The target was a cyanobacterial DUF3104 domain-containing protein. Its site combined β-strands with loops and offered both acidic and hydrophobic side chains. The binder was an antibody Fv, with VH and VL each numbered sequentially. Every structure and binding outcome here was a computational prediction, not a measurement.

Target sequence: MPPIFLSVKAGMTVICGSTETDDWWMADVIHVDGGARNPGVPTLFQVADVDDGTVRWICADLVTHIVPRV

Starting design: VH: EVQLQQSGAELVRPGASVKLSCTASGFTISNYVMHWVKQRPEQGLEWIGRITLRYGNTRYAPKFQDKATITADTSSNTAYLQLSSLTSEDTAVYYCTRFYRRKGKREEYWGQGTTLTVSS VL: DIQMTQTTSSLSASLGDRVTISCRASQDIIKILNWYQQKPDGTVKLLIYYASKLASGVPSRFSGSGSGTDYSLTISNLEQEDIATYFCQQDFAYPYTFGGGTKLEIK

Structure prediction before any mutation:
């Protein structure tokens, strides 16, 4: 299966960090940035924390889940 | 001591609107997300929606999108739930609640509930 | 919407017993599941979050387990104050949803 972060697009909600630790959190994806070597492969996401709206940039591989849309 | 103090019971007629309040003490609501929950005996607990007080951003469950409006006043440390076009289906107890994740910790507080009765 | 099902609506047990309350999600919620206690006076309290983590101030006789779609709350050494209704809730996906509740009575 391909890495989950390859499916991340702006407007999605994601889980950052391992859900098996105390450090995971949920965020809305604002922007997807490609890598210098392969621009079609995401390297950085700009996200907003769903609990307080704090905006930050994260490494794409920090994303562990995409929250399903219903 | 952290408390969420909700407004008193309401008796209203169908077709009216009502605005319920939830006043916080022991913390500043502008740093948290406030949620509202509806409880009816036969339908159980239903999440209505939330407000991120810092930016006034709201999110609602689809069934409440056209029924509920969540607002807040940071100067009075109070969150509000407005319900419009009241019907008997809106008769319920309404709770406000607060939570915040701190490196895996979850702190959660519930108000005492406000009983709303919609009756002719 | 993710449906949360508690098939047991009421449960009767004796002081000192060990009881287990079940909760099933309609899809994988990856342990993002909470357990709440609602006392007869309407007071609501968080017991367990992330399926198994004990909330602050909650006695260790409460425990949670599960993964995927199947979750449970276990209460060991039942005490009189455990008379309440217990709800599971997922906050993985919007809208957040609750189980129908399990009312616990002490014989």
């Amino acid at each position: 299966m391909p890495p989950i972060f390859l499916s991340v697009k702006a407007g999605m909600t994601v889980i950052c960090g391992s859900t098996e630790t105390d450090d995971w959190w949920m965020a809305d994806v604002i922007h997807v940035d490609g890598g210098a070597r392969n621009p079609g492969v995401p390297t950085l996401f700009q996200v907003a924390d769903v609990d307080d709206g704090t905006v930050r940039w994260i490494c794409a591989d920090l994303v562990t889940h995409i929250v399903p849309r219903v | 001591e952290v408390q969420l103090q909700q407004s008193g019971a309401e008796l209203v007629r169908p077709g009216a609107s009502v605005k319920l309040s939830c006043t916080a003490s022991g913390f500043t609501i502008s740093n948290y997300v406030m949620h509202w929950v509806k409880q009816r005996p036969e339908q159980g607990l239903e999440w209505i929606g939330r407000i991120t007080l810092r930016y006034g951003n709201t999110r609602y469950a689809p069934k409440f999108q056209d029924k509920a409006t969540i607002t807040a006043d940071t100067s009075s440390n109070t969150a509000y739930l407005q319900l419009s076009s009241l019907t008997s289906e809106d008769t319920a107890v309404y709770y406000c609640t607060r939570f915040y994740r701190r490196k895996g910790k979850r702190e959660e507080y519930w108000g005492q509930g406000t009983t709303l009765t919609v009756s002719s | 919407d993710i449906q949360m099902t508690q098939t047991t609506s009421s449960l009767s047990a004796s002081l000192g017993d060990r009881v287990t309350i079940s909760c099933r999600a309609s899809q994988d919620i990856i342990k993002i599941l909470n357990w709440y206690q609602q006392k007869p006076d309407g007071t609501v309290k968080l017991l367990i979050y992330y399926a198994s983590k004990l909330a602050s101030g909650v006695p260790s006789r409460f425990s949670g387990s599960g993964s995927g779609t199947d979750y449970s709350l276990t209460i060991s050494n039942l005490e009189q104050e455990d008379i309440a209704t217990y709800f599971c809730q997922q906050d993985f996906a919007y809208p957040y949803t609750f189980g129908g509740g399990t009312k616990l009575e002490i014989k």

The first trial changed VH arginine 101 to tryptophan and VL isoleucine 32 to threonine. The arginine had formed a salt bridge with target Asp51, and the isoleucine had rested on target Trp24. Applied to the starting design, the pair strongly disfavored predicted binding. No reliable pose emerged. Losing the charge pair, the hydrophobic contact or both could have been responsible.

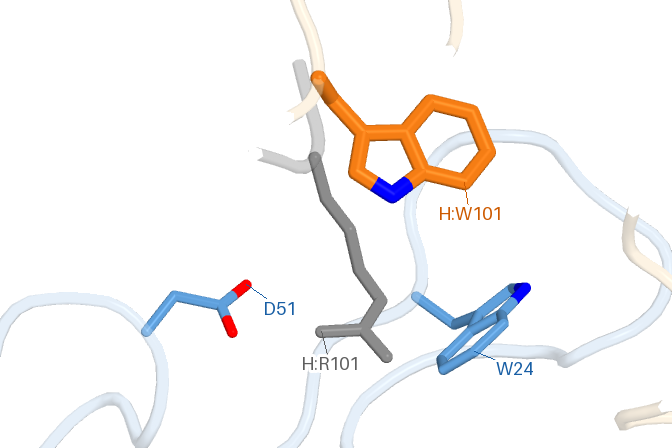
VH arginine 101 to tryptophan, overlaid on the earlier pose near target Trp24 and Asp51, with the old side chain gray, the new one orange and target residues blue. The close-ups each come from a single predicted structure, whose polar contacts are dashed; the description keeps to bonds found in a majority of the models.

Next came VL alanine 93 to tyrosine, at a CDR-L3 position that had grazed target Val67 and Pro68. The model indicated impaired binding. The complex could not be placed with confidence, perhaps because there was too little room for a ring.

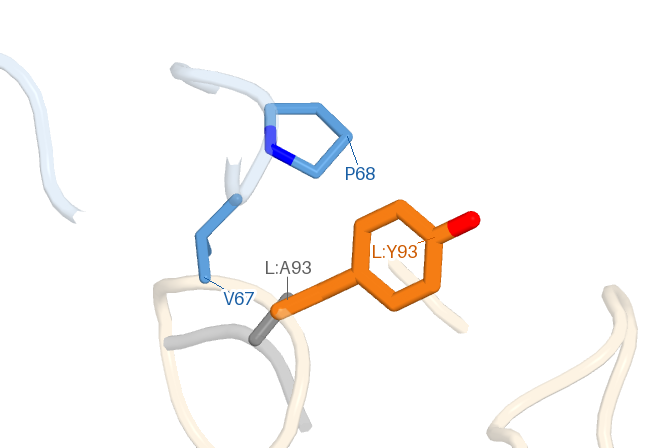
VL alanine 93 to tyrosine, with target Val67 and Pro68.

The third trial paired VL alanine 93 to tryptophan with VH glycine 104 to histidine, where the glycine had lightly touched target Asp22. Predicted binding got worse. The pose was again uncertain, consistent with crowding at VL 93, although the histidine may have contributed.

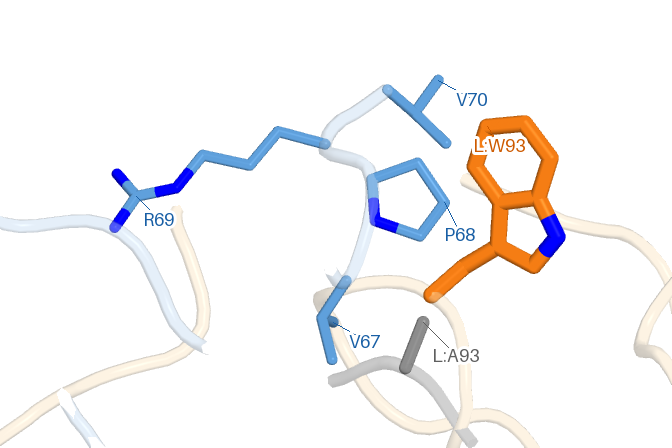
VL alanine 93 to tryptophan, with target Val67, Pro68, Arg69 and Val70.

VL tyrosine 50 to glutamine replaced a CDR-L2 residue that had packed against target Thr19 and Trp24 and hydrogen-bonded to the Thr19 backbone. In the model, the binder appeared no better or worse. Glutamine kept only the Trp24 contact, while VH Arg59 gained a salt bridge to target Asp28, possibly offsetting the loss. The starting design stayed in place.

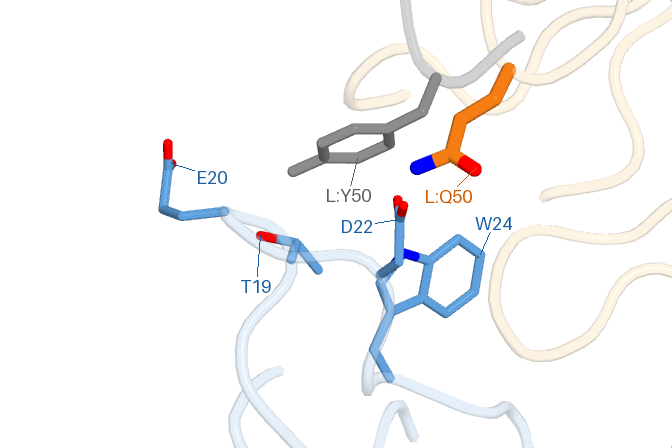
VL tyrosine 50 to glutamine, with target Thr19, Glu20, Asp22 and Trp24.

The fifth trial combined VH valine 33 to leucine with VH threonine 52 to asparagine. The valine had lain against target Asp51, and the threonine had lacked a steady partner. The outcome was a predicted loss of binding. Without a dependable pose, crowding by the longer leucine was only one possible explanation.

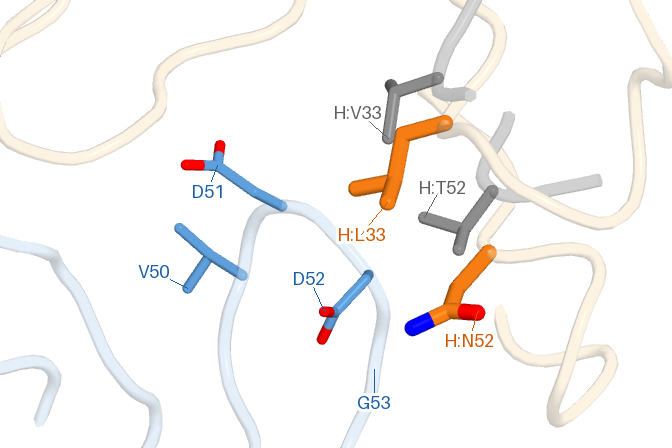
VH valine 33 to leucine and threonine 52 to asparagine, with target Val50, Asp51, Asp52 and Gly53.

VL glutamine 27 to tyrosine altered a CDR-L1 residue that had just reached target Pro68. Predicted affinity increased, making this the best design so far. The ring packed on target Pro68 and Val70, a nonpolar patch that probably suited it better than an amide. Elsewhere, VH Thr52, Arg54 and Tyr100 gained contacts with target Gly53, Thr54 and Asp52, respectively.

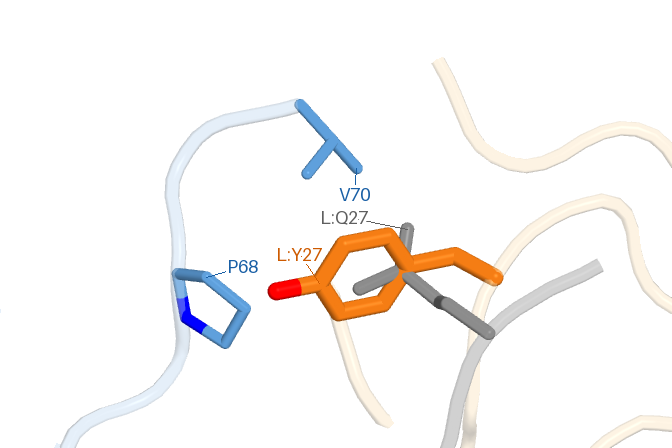
VL glutamine 27 to tyrosine, with target Pro68 and Val70.

The seventh trial changed VL isoleucine 32 to tyrosine, at the position resting on target Trp24. Applied to the best design so far, it strongly disfavored modelled binding. Tyrosine reached target Ile15 and Met26 as well, and the VH Arg59 salt bridge to target Asp28 appeared. However, VH Gly104 and VL Tyr50 lost their hydrogen bonds to the backbones of target Asp22 and Thr19. The ring may have pushed that target loop away. Together with the threonine variant, this suggested a need for isoleucine's particular size and hydrophobicity.

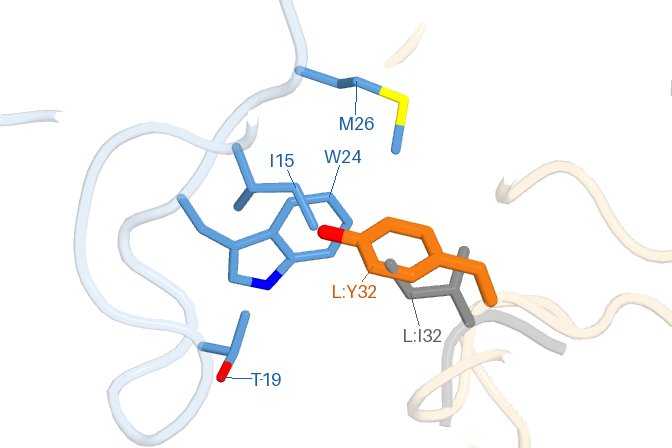
VL isoleucine 32 to tyrosine, with target Ile15, Thr19, Trp24 and Met26.

VH valine 33 to arginine replaced a CDR-H1 side chain that by then touched target Asp51 and Asp52. The prediction was impaired binding. Arginine packed on target Val50 and Asp51 and hydrogen-bonded to the Asp49 and Val50 backbone, but formed no salt bridge itself. Despite new polar contacts elsewhere, VH Thr52 and Arg54 lost their packing on target Gly53 and Thr54. Its bulk may have outweighed the appeal of a positive charge.

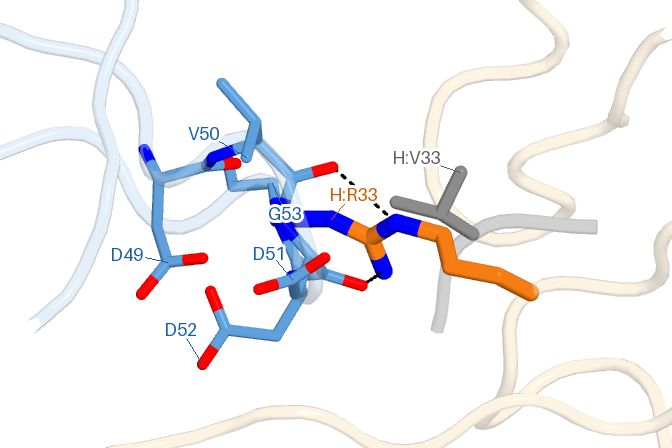
VH valine 33 to arginine, with target Asp49 through Gly53.

The ninth trial changed VH lysine 103 to glycine in CDR-H3, where the lysine had only brushed target Asp22, Asp23 and Trp24. Computed binding got better, and the edit was carried forward. Gly103 made backbone-to-backbone hydrogen bonds with target Asp22 and Trp24, and VH Arg102 packed on target Trp25. Glycine's flexibility probably let the loop settle closer, compensating for VH Thr52 and Arg54 losing their packing on target Gly53 and Thr54.

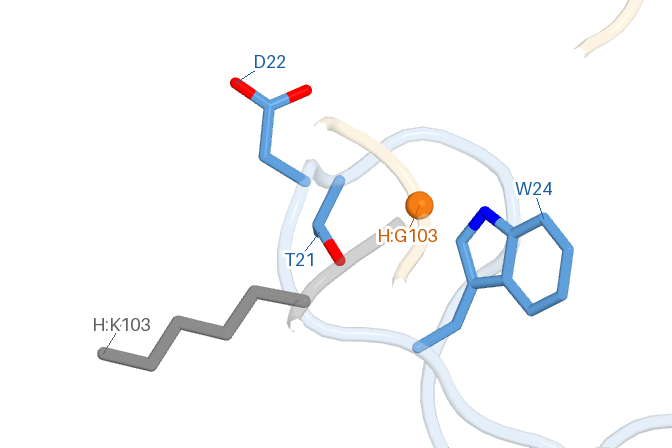
VH lysine 103 to glycine, with the old binder overlaid on the new pose beside target Thr21, Asp22 and Trp24.

VH tyrosine 32 to tryptophan was then tried with VH arginine 102 to tyrosine. Tyr32 had skimmed target Asp51, while Arg102 had packed on target Trp25 and formed a salt bridge with Asp49, close to the like-charged Arg56. In the model, the pair left the binder worse at binding. The new tryptophan packed on target Asp52, and VH Val33 and Arg101 gained hydrogen bonds to target Asp51, but Tyr102 only grazed target Asp22 and Trp24. Losing the arginine's contacts was a plausible cause, though neither edit was tested alone.

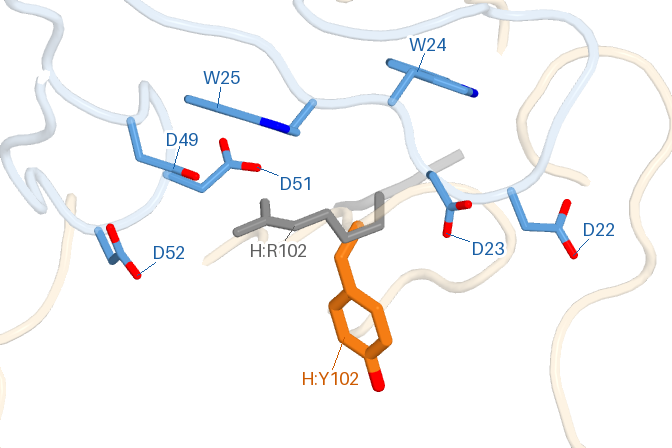
VH arginine 102 to tyrosine, with target Asp22 through Trp25, Asp49, Asp51 and Asp52.

The eleventh trial joined VH valine 33 to asparagine with VH arginine 101 to lysine. Both old residues had packed on target Asp51, the valine also touching Asp52 and the arginine supplying a salt bridge. The outcome was a large loss of predicted binding. Asn33 hydrogen-bonded to the backbone of target Val50 and Asp51. Lys101 packed on target Met26 and made a backbone hydrogen bond to Asp51, but the salt bridge passed to VH Arg102. Charge alone may not have replaced arginine's geometry, although the asparagine could also have been costly.

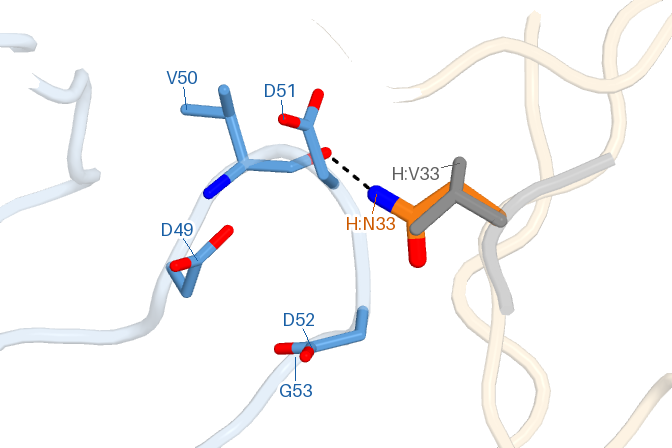
VH valine 33 to asparagine, with target Asp49 through Gly53.

VL tyrosine 27 to methionine replaced the ring lying on target Pro68 and Val70. Predicted affinity was maintained relative to the best design so far. Methionine kept only the Pro68 contact, suggesting that nonpolar cover of the proline mattered more than aromaticity. Tyrosine was retained.

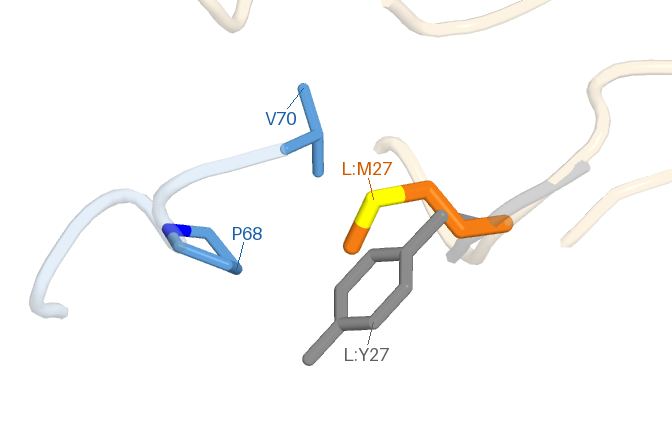
VL tyrosine 27 to methionine, with target Pro68 and Val70.

VL alanine 93 to serine revisited the light contact with target Val67 and Pro68. The edit was binding-neutral in the model and was not kept. Serine hydrogen-bonded to the target Pro68 backbone, perhaps merely replacing a bond to water. Unlike the aromatic residues, it was apparently small enough to fit.

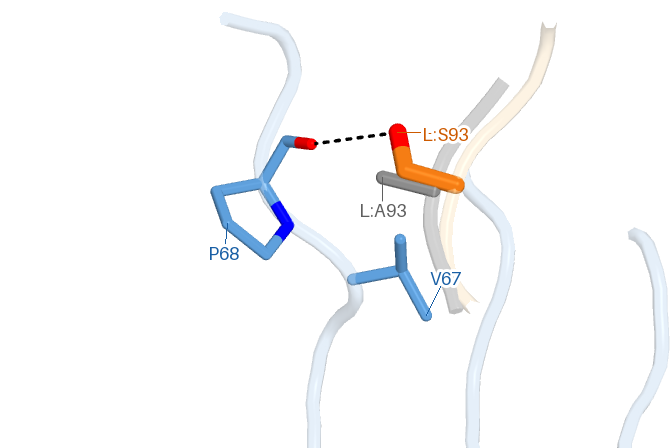
VL alanine 93 to serine, with target Val67 and Pro68.

The fourteenth trial combined VH valine 33 to alanine with VH phenylalanine 99 to asparagine. The valine had packed on target Asp51 and Asp52, and the phenylalanine had hardly met Asp51. The model indicated improved binding, and both edits were kept. Ala33 packed on target Asp51 and made a backbone-to-backbone hydrogen bond with it, while Asn99 remained peripheral. VH Thr52 gained packing on target Asp52 and Gly53, and VH Arg54 on Asp52. Less bulk probably allowed a closer approach, but the credit could not be divided between the edits.

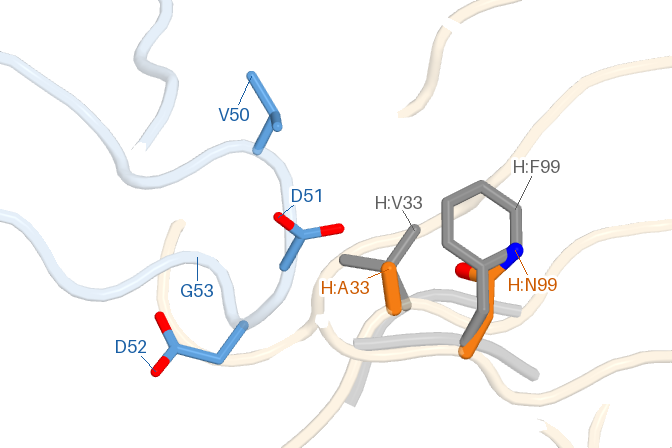
VH valine 33 to alanine and phenylalanine 99 to asparagine, with target Val50 through Gly53.

Another trial changed VH asparagine 31 to glutamine and VH tyrosine 100 to phenylalanine. The asparagine had brushed target Asp52, and the tyrosine had packed on Asp51 and Asp52. Predicted binding stayed about where it was, and neither edit was kept. Both replacements preserved those contacts, suggesting that the hydroxyl was dispensable, although VH Arg54 lost packing on target Asp52 and Thr54.

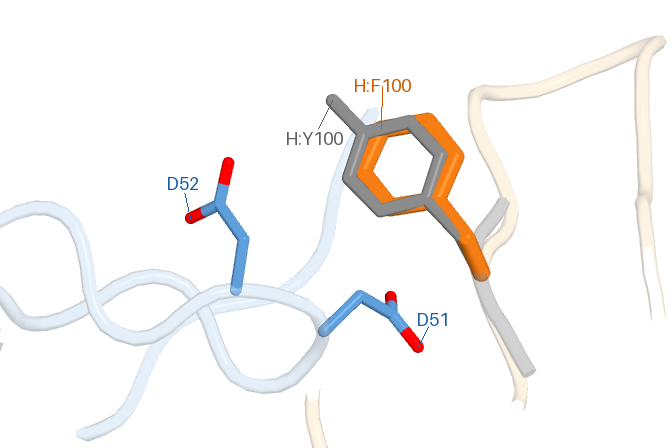
VH tyrosine 100 to phenylalanine, with target Asp51 and Asp52.

The best design overall came from the fourteenth trial and carried VL Tyr27 with VH Ala33, Asn99 and Gly103. It was predicted to bind far better than the start, with a confidently modelled interface.

Final design: VH: EVQLQQSGAELVRPGASVKLSCTASGFTISNYAMHWVKQRPEQGLEWIGRITLRYGNTRYAPKFQDKATITADTSSNTAYLQLSSLTSEDTAVYYCTRNYRRGGKREEYWGQGTTLTVSS VL: DIQMTQTTSSLSASLGDRVTISCRASYDIIKILNWYQQKPDGTVKLLIYYASKLASGVPSRFSGSGSGTDYSLTISNLEQEDIATYFCQQDFAYPYTFGGGTKLEIK

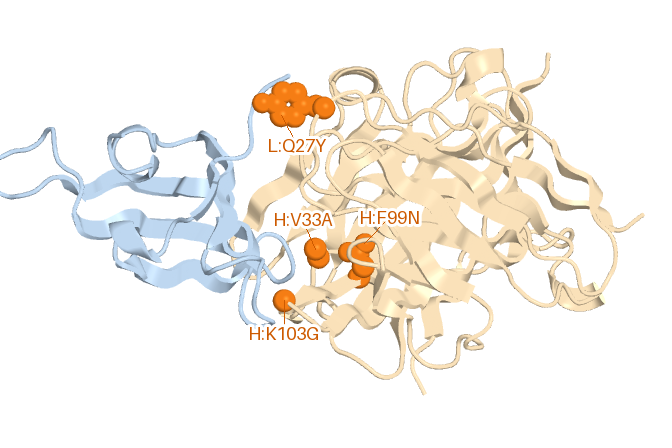
The whole final complex, with the target pale blue, the binder pale orange and side chains that differ from the start as orange spheres.

Overall, the predictions favored arginines facing the target's aspartates: VH Arg101 at Asp51 and VH Arg102 at Asp49. The final model also paired VH Arg54 with target Asp52, and VH Arg50 and Arg59 with target Asp28, though these were never varied. Close backbone contact went with small residues: VH Gly103 and Gly104 beside target Trp24 and Asp22, and VH Ala33, alongside Asn99, at target Asp51. Nonpolar contacts completed the interface, with VL Ile32 on target Trp24, tyrosine or methionine at VL 27 on target Pro68, and a ring at VH 100 against target Asp51 and Asp52. The unedited VL Phe92 and VH Tyr55 covered hydrophobic patches around target Ile15 and Ile30, respectively.

The predictions disfavored aromatic bulk at VL 32 and VL 93, residues larger than valine at VH 33, and replacement of VH Arg101 or Arg102, although several of these were seen only in paired edits. Extra contacts were no guarantee of better predicted binding, particularly when they displaced existing ones.